The target was an acyl carrier protein from Lactobacillus. The site addressed by the nanobody spanned helices and adjoining loops, where many acidic side chains lay beside a small nonpolar patch.

Target sequence: MKDKLIEILKENLEIDDDTLRTINSKTILFGPLTETGFDSIDAMAYIAGLRREFNIPNDQNITLDNIISIEATTNWLKEKKYAI

Starting nanobody: QVQLVESGGGSVQAGGSLRLSCAASGRTFSIYAMAWFRQAPGKERENVAVIMWKSGKAYYAESVKGRFTISRDNAKNTVYLQMNSLKPEDTAVYYCAARVRYYDSSGNPRFQYYWGQGTQVTVSS

In silico complex, binder last:
């Protein structure tokens, strides 16, 4: 799961390699003072990537809290049955 | 250090189309993404479309997906918002934004927004 979510981040956010190396399962992915510096625009791109990869319907709401970290995203996908 | 000038706003009947333009100048080599935002009277400013500068990938708010298209012309440092099937709910001031990546003294990526002056779009029923 972690590797799959990292690939979605790489493909959609144009993340540099040094920033990518700082990301673990608990890293807070969004916020202007985080190690990534990502904000709501980056969250929009990540969500679009998640919808595509996991076939999440457009009417399924996805909030920032659901996706705030790789761990949060993984737990939410399993809870909603989009991932095993 | 990035200047943005929007154009192309105006009045149109519901179901009509408009094309907004945003010309960027200044330190454009550092742009990470270009975006369109809008603000309707009495509402907060919201993002409607983003184009990633290097890859050209585009992303949309759900309310405009399928109707709006963001694109760019690299030769002119210009982004466009093609707005089709316009609805009265699309009435707003539309702002172009540039999101610039820089690195702080600790080496962490940070982002600065630069904004255009806005262009009014009015959709009548």
């Amino acid at each position: 799961m972690k590797d799959k979510l990292i690939e979605i981040l790489k493909e959609n956010l144009e993340i540099d390699d040094d920033t990518l190396r700082t990301i673990n399962s608990k890293t807070i992915l969004f916020g202007p003072l985080t190690e990534t510096g990502f904000d709501s625009i980056d969250a929009m791109a990540y969500i679009a990537g998640l919808r595509r990869e996991f076939n999440i319907p457009n009417d399924q709401n996805i909030t920032l809290d659901n996706i705030i970290s790789i761990e949060a995203t993984t737990n939410w996908l399993k809870e909603k049955k989009y991932a095993i | 250090q990035v200047q943005l000038v929007e154009s192309g706003g105006g009045s149109v009947q519901a179901g009509g189309s408009l094309r907004l333009s945003c010309a960027a100048s200044g330190r454009t080599f550092s742009i990470y993404a270009m975006a369109w935002f809008r603000q309707a009277p009495g509402k907060e400013r919201e993002n409607v479309a983003v184009i990633m500068w290097k890859s050209g990938k585009a992303y949309y708010a759900e309310s405009v997906k399928g109707r709006f298209t963001i694109s760019r012309d690299n030769a002119k440092n210009t982004v466009y918002l093609q707005m089709n099937s316009l609805k009265p709910e699309d009435t707003a001031v539309y702002y172009c934004a540039a999101r610039v990546r820089y690195y702080d003294s600790s080496g962490n990526p940070r982002f600065q927004y630069y904004w255009g002056q806005g262009t009014q779009v009015t959709v009548s029923s």

All structures were modeled, and every effect on binding is a prediction, not a measurement. Residues are numbered sequentially along each chain, and replacements always refer to the binder. Each design was made from, and compared with, the best so far, termed the incumbent.

## Design 1

Alanine in place of Arg110 in CDR3 was computed to be unfavorable. The arginine had hydrogen-bonded to the backbone of target Pro32 and Thr34 and rested against Leu33. The variant could not be placed reliably, but a methyl group presumably lacked the reach and donors for those contacts.

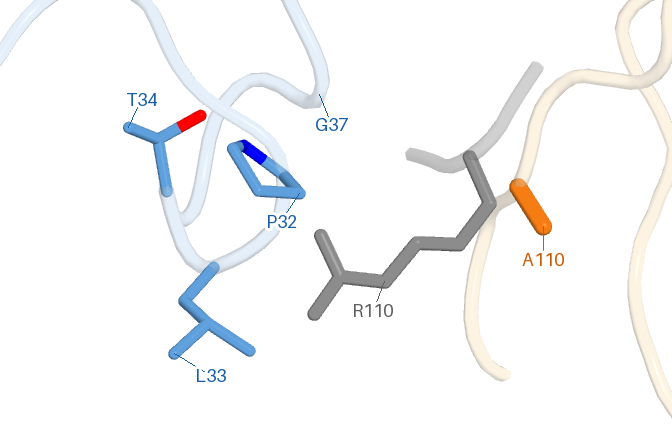
Alanine (orange) in place of Arg110 (gray), with target Pro32, Leu33 and Thr34 (blue). The close-ups each come from a single predicted structure, whose polar contacts are dashed; a bond that most other predictions lack is treated as absent in the text.

## Design 2

Lysine in place of Arg99, serine in place of Pro109 and leucine in place of Phe111 had a strongly negative predicted effect. These CDR3 residues had, respectively, formed salt bridges with target Asp39 and Asp42, lain against Thr19 and Thr36, and covered Gly37 and Phe38. No dependable complex emerged, and the loss could not be assigned to one replacement.

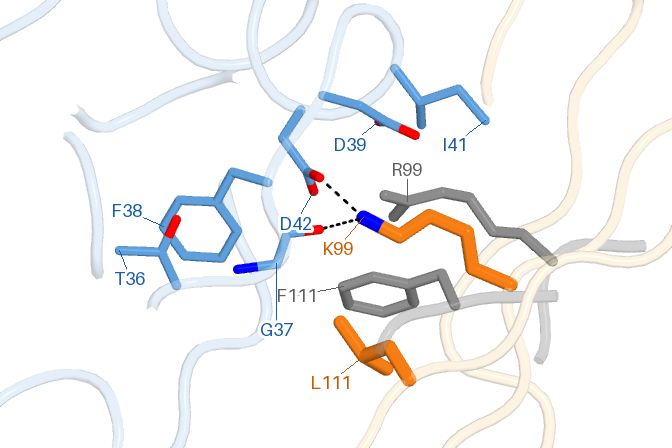
Lysine in place of Arg99 and leucine in place of Phe111, with target Gly37, Phe38, Asp39 and Asp42.

## Design 3

Arginine in place of Asn108 in CDR3 was computed to be favorable, and this design became the incumbent. Where asparagine had only grazed target Glu35, arginine lay against it. A longer, positive side chain probably suited this acidic loop, and the gain came despite loss of the salt bridge between binder Arg101 and target Asp16.

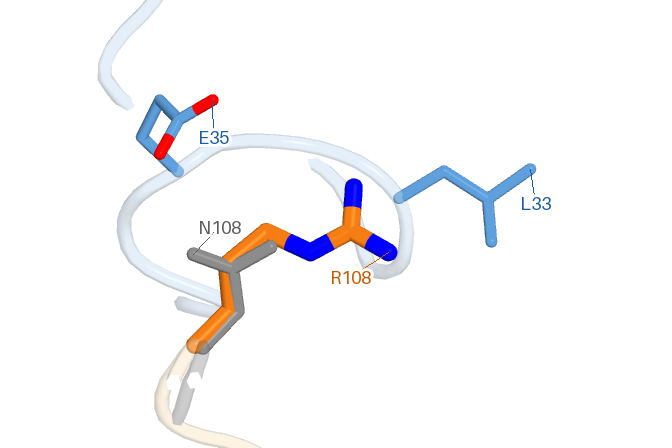
Arginine in place of Asn108, with target Leu33 and Glu35.

## Design 4

With lysine in place of Tyr32, asparagine in place of Lys57 and tryptophan in place of Tyr59, the predicted effect was sharply negative. In CDR1, Tyr32 had hydrogen-bonded to target Asp42. In CDR2, Lys57 had bonded to the target's Glu11 backbone, while Tyr59 had bonded to target Asn12 and covered Met44, Ala45 and Ala48. A bulkier ring may have fitted that helical surface poorly, although the new arrangement was uncertain.

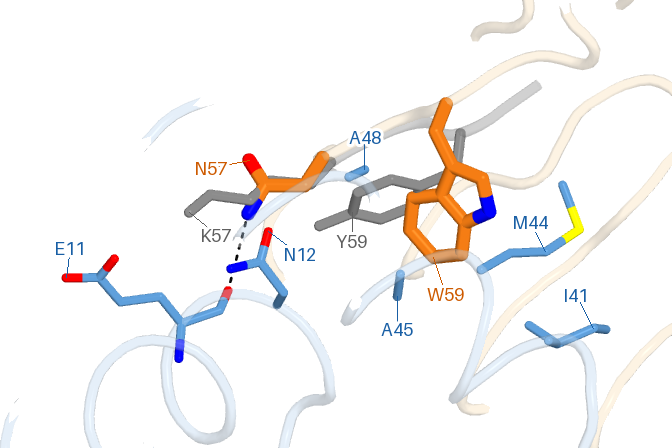
Tryptophan in place of Tyr59 and asparagine in place of Lys57, with target Glu11, Asn12 and Met44.

## Design 5

The predicted effect of threonine in place of Pro109 was negative. Nonpolar contact with target Thr19 and Thr36 gave way to hydrogen bonds with Asp16 and Thr19, and binder Tyr103 no longer rested on target Asp16. In this setting, the new bonds may not have repaid the lost packing and the rigidity that proline gave CDR3.

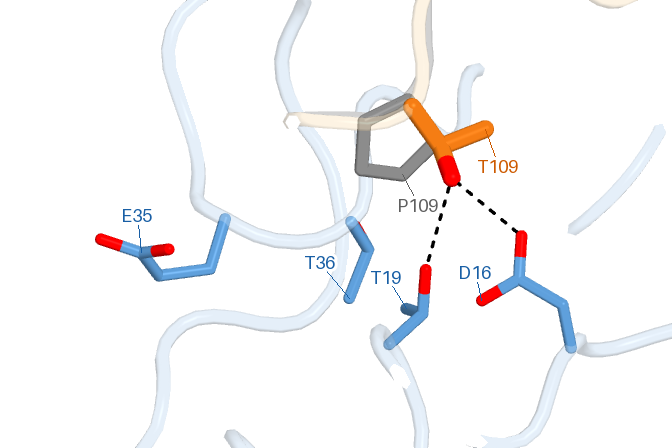
Threonine in place of Pro109, with target Asp16, Thr19 and Thr36.

## Design 6

Tyrosine in place of Arg99, asparagine in place of Pro109 and tyrosine in place of Phe111 were together computed to be highly unfavorable. A neutral residue at 99 could not keep the salt bridges to target Asp39 and Asp42, which plausibly contributed. Without a trustworthy model, the fate of the packing at the other two positions was unknown.

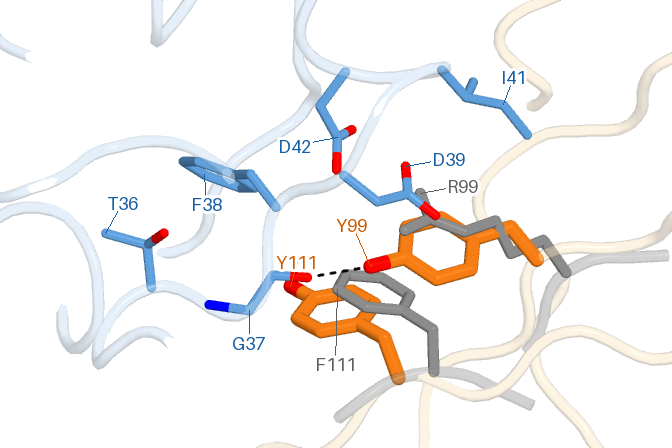
Tyrosines in place of Arg99 and Phe111, with target Gly37, Phe38, Asp39 and Asp42.

## Design 7

This design had leucine in place of Met52, tyrosine in place of Ser55, lysine in place of Arg108 and tryptophan in place of Tyr113. Its predicted effect was strongly negative. Met52 and Ser55 in CDR2 had both held target Glu14, Arg108 had met target Glu35, and Tyr113 in CDR3 had hydrogen-bonded to target Asp39. Contacts with several carboxylates were thus at stake, but no reliable structure showed which mattered.

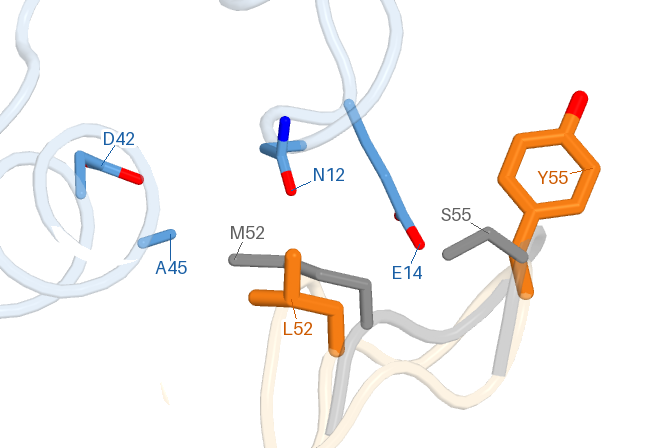
Leucine in place of Met52 and tyrosine in place of Ser55, with target Asn12 and Glu14.

## Design 8

Phenylalanine in place of Tyr32, tyrosine in place of Lys54, glutamate in place of Lys57 and histidine in place of Arg110 were computed to be very unfavorable. Phenylalanine lacked the hydroxyl that had bonded to target Asp42, and the binder gave up basic side chains near target Glu14, Glu11 and Thr34. The geometry was unresolved, but poorer charge complementarity was a plausible cause.

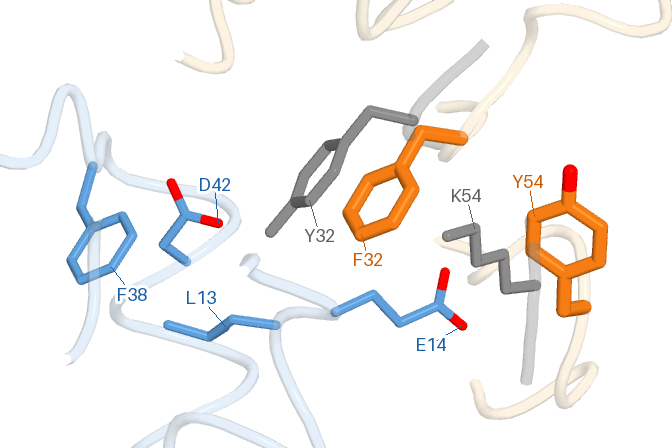
Phenylalanine in place of Tyr32 and tyrosine in place of Lys54, with target Glu14 and Asp42.

## Design 9

For tryptophan in place of Tyr32, lysine in place of Gly56, tyrosine in place of Pro109 and leucine in place of Arg110, the predicted effect was large and negative. The hydrogen bonds from position 32 to target Asp42 and from position 110 to the target's Thr34 backbone both disappeared. Trp32 and Lys56 merely brushed target Glu14, and Tyr109 reached target Thr19 but not Thr36. Gains elsewhere, including a salt bridge from binder Glu62 to target Arg51, apparently did not compensate.

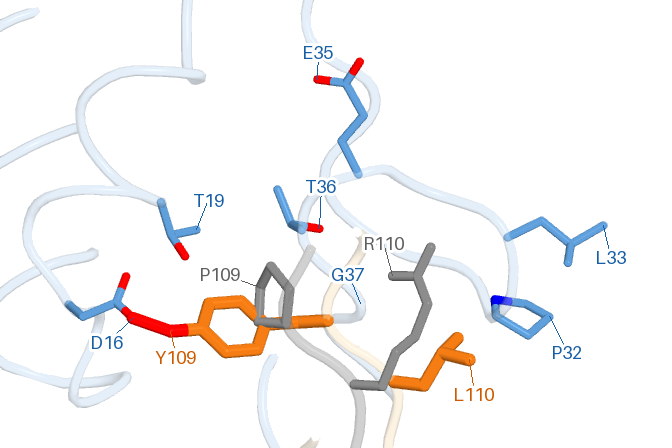
Tyrosine in place of Pro109 and leucine in place of Arg110, with target Thr19, Leu33 and Thr36.

## Design 10

Combining leucine in place of Tyr59, glutamate in place of Pro109 and threonine in place of Phe111 was computed to be strongly unfavorable. The design removed the ring covering target Asn12, Met44, Ala45 and Ala48 and the one covering Gly37 and Phe38. It also added a negative charge to a loop facing acidic residues. Any of these could have hurt, and no convincing complex was obtained.

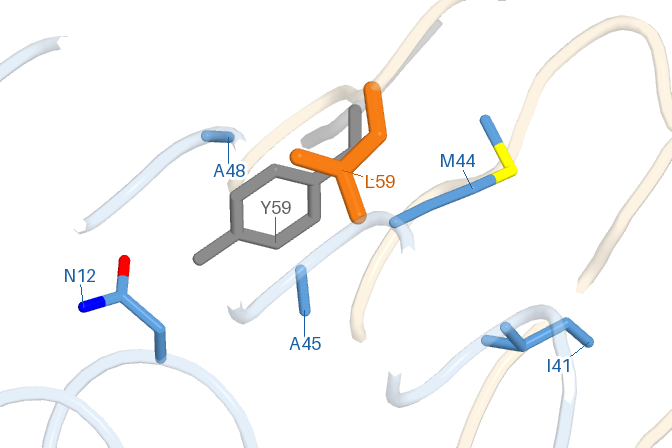
Leucine in place of Tyr59, with target Asn12, Met44, Ala45 and Ala48.

## Design 11

Isoleucine in place of Met34, arginine in place of Lys54 and lysine in place of Arg99 had a strongly positive predicted effect, and all were carried forward. Arg54 in CDR2 formed a salt bridge with target Glu14, where lysine had offered packing and a backbone hydrogen bond. Lys99 kept the bridges to target Asp39 and Asp42, bonded to the Gly37 backbone and lay against Ile41. Position 34 in CDR1 had no stable target contact before or after, and binder Pro109 loosened from target Thr19 and Thr36.

Better placement of positive charge may explain the gain, although no replacement was isolated. Lys99 had also appeared in design 2, with different companions and the opposite outcome.

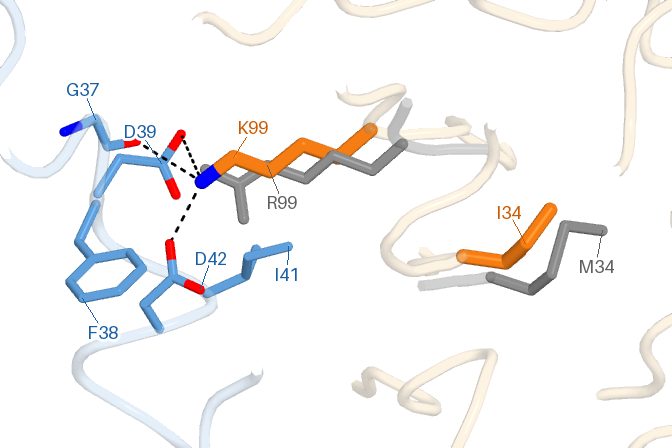
Lysine in place of Arg99 and isoleucine in place of Met34, with target Gly37, Asp39, Ile41 and Asp42.

## Design 12

Aspartate in place of Phe29, lysines in place of Tyr32 and Tyr103, and threonine in place of Pro109 were jointly computed to be favorable, giving a new incumbent. Lys32 turned the hydrogen bond with target Asp42 into a salt bridge and also bonded to the Leu13 backbone. Thr109 rested on target Asp16 and hydrogen-bonded to Asp18. Lys103 only skimmed target Asp18, and position 29 remained without steady contact. Binder Arg101 and Arg110 gained salt bridges with target Asp16 and Glu35, respectively.

The added charge pairing offered a plausible explanation. Threonine at 109, unfavorable alone in design 5, may have cost less now that the proline made little contact.

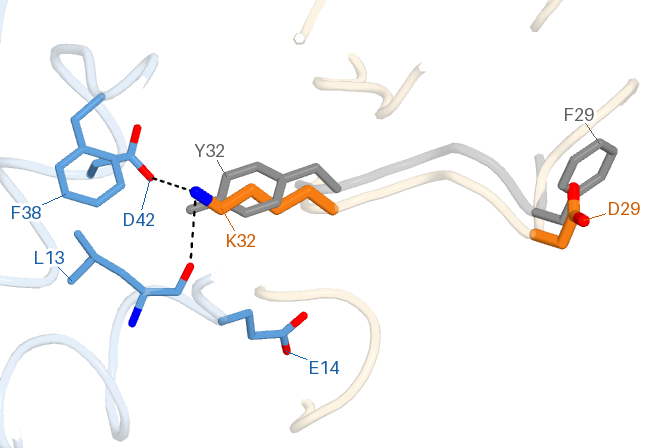
Lysine in place of Tyr32 and aspartate in place of Phe29, with target Leu13 and Asp42.

## Design 13

Glutamate in place of Ser55 was computed to be highly unfavorable. Serine had hydrogen-bonded to target Glu14 through both backbone and side chain. The variant had no well-defined position on the target, but exchanging a hydroxyl donor for a carboxylate probably turned attraction into repulsion.

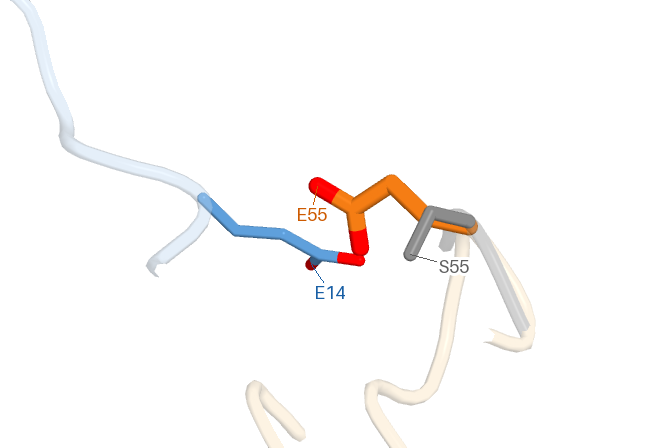
Glutamate in place of Ser55, laid onto the earlier design's pose, with target Glu14.

## Design 14

With tyrosine in place of Lys32, proline in place of Ala58, tyrosine in place of Phe111 and asparagine in place of Tyr113, the predicted effect was strongly negative. Position 32 reverted from a salt bridge to a hydrogen bond with target Asp42. Asn113 bonded to target Asp39 without covering it, and Tyr111 stayed on target Gly37. Pro58 made no lasting contact but may have strained CDR2, since binder Arg54 and Lys57 lost their hydrogen bonds to the target.

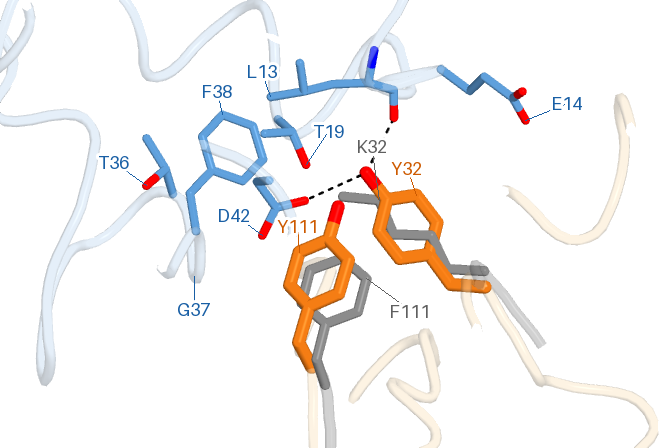
Tyrosines in place of Lys32 and Phe111, with target Leu13, Gly37 and Asp42.

## Design 15

Histidine in place of Ser55 was computed to be roughly neutral, and the incumbent stayed. Histidine kept the backbone bond to target Glu14, exchanged the side-chain bond for packing, and bonded to the target's Glu11 backbone. Together with design 13, this suggested that the position tolerated some bulk but not negative charge.

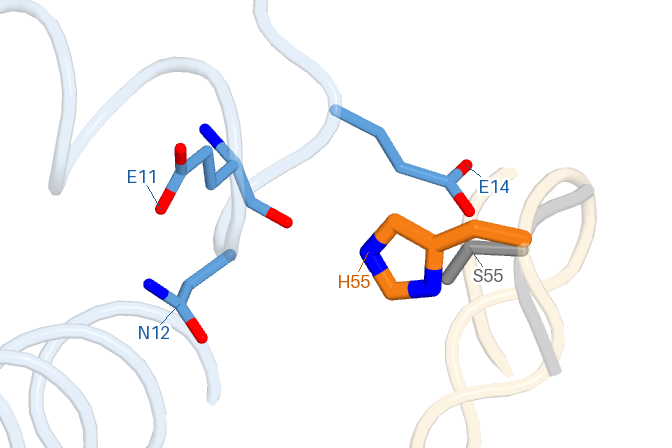
Histidine in place of Ser55, with target Glu11, Asn12 and Glu14.

## Design 16

Tyrosine in place of Lys32, arginine in place of Lys57, tyrosine in place of Phe111 and aspartate in place of Tyr113 had a large negative predicted effect. Arg57 and Tyr111 preserved their predecessors' contacts. However, position 32 again lost its salt bridge to target Asp42, Asp113 brought a like charge close to target Asp39, and CDR2 lost backbone bonds to target Glu14. Both charge changes probably contributed, though neither was tested alone.

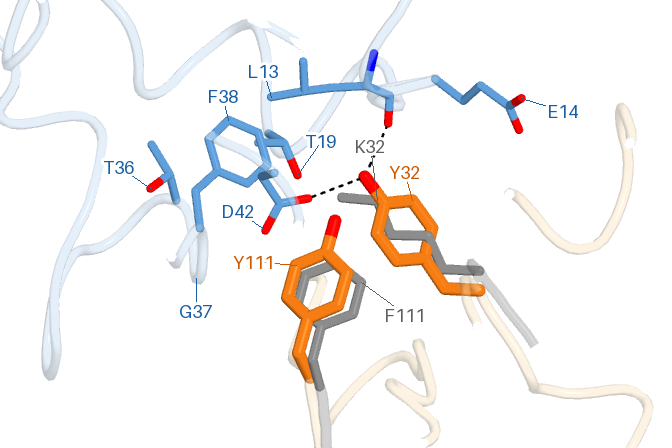
Tyrosines in place of Lys32 and Phe111, with target Glu14, Gly37 and Asp42.

## Design 17

Alanine in place of Met52, arginine in place of Trp53, tryptophan in place of Tyr59 and asparagine in place of Thr109 were computed to be very unfavorable. Met52 had lain against target Glu14, which Trp53 scarcely reached, and Thr109 had bonded to target Asp18. No secure model resulted. Every design that altered binder Tyr59 fared much worse, hinting that its fit over target Met44, Ala45 and Ala48 mattered, but each carried other replacements.

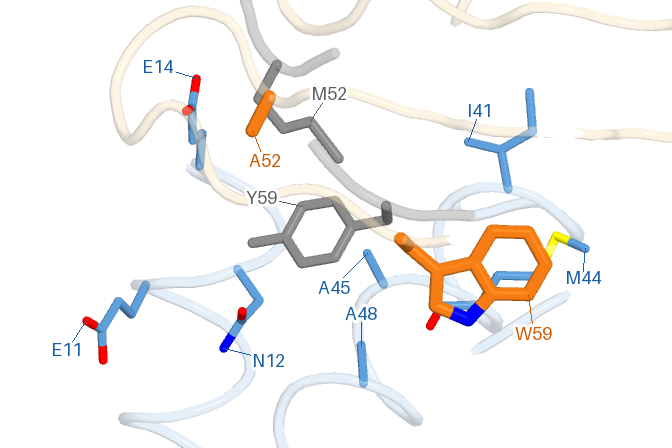
Tryptophan in place of Tyr59 and alanine in place of Met52, with target Asn12, Glu14 and Met44.

## Design 18

The predicted effect of tyrosine in place of Arg54 was negligible, and arginine was retained. The backbone hydrogen bond to target Glu14 persisted, the ring settled against that residue, and binder Met52 gained contact with target Leu13. Arg54 had no salt bridge in this incumbent, which may explain why its charge was dispensable.

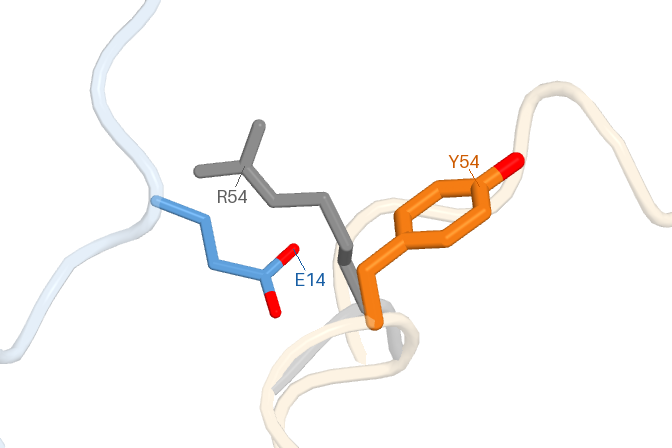
Tyrosine in place of Arg54, with target Glu14.

## Overall result

Design 12 was the best, and was computed to be far more favorable than the start. It carried Arg108 from design 3; Ile34, Arg54 and Lys99 from design 11; and its own Asp29, Lys32, Lys103 and Thr109. Its interface was modeled with confidence.

Final nanobody: QVQLVESGGGSVQAGGSLRLSCAASGRTDSIKAIAWFRQAPGKERENVAVIMWRSGKAYYAESVKGRFTISRDNAKNTVYLQMNSLKPEDTAVYYCAAKVRYKDSSGRTRFQYYWGQGTQVTVSS

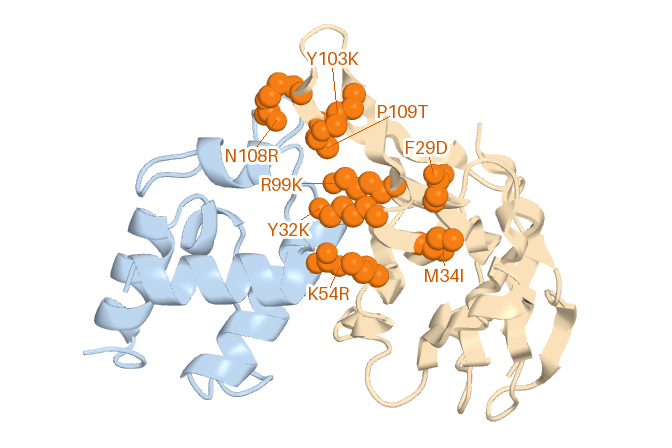
The final complex, with the target pale blue, the binder pale orange and side chains that differ from the start as orange spheres.

The predictions favored long, positive side chains facing the target's carboxylates. Binder Lys32 paired with target Asp42, Lys99 with Asp39 and Asp42, Arg101 with Glu14 and Asp16, Arg108 with Asp18 and Glu35, and Arg110 with Glu35. Of these, only positions 108 and 110 were supported by single replacements. Around target Glu14, CDR2 supplied backbone hydrogen bonds and accepted arginine or tyrosine at 54 and serine or histidine at 55.

Uncharged contacts completed the favored interface. Binder Tyr59 spanned target Asn12 and the nonpolar helical patch, while framework Phe37 and Asn47, with Val50 of CDR2, covered target Ile41 and Met44. In CDR3, Thr109 bonded to target Asp18, and the rings of Phe111 and Tyr113 lay on target Gly37 and Asp39.

The predictions argued against glutamate at binder position 55 and against truncating Arg110. Less directly, through combined replacements, they also disfavored acidic residues at 57, 109 or 113 and the exchange of Tyr59, Phe111 or Tyr113, even for other aromatic residues.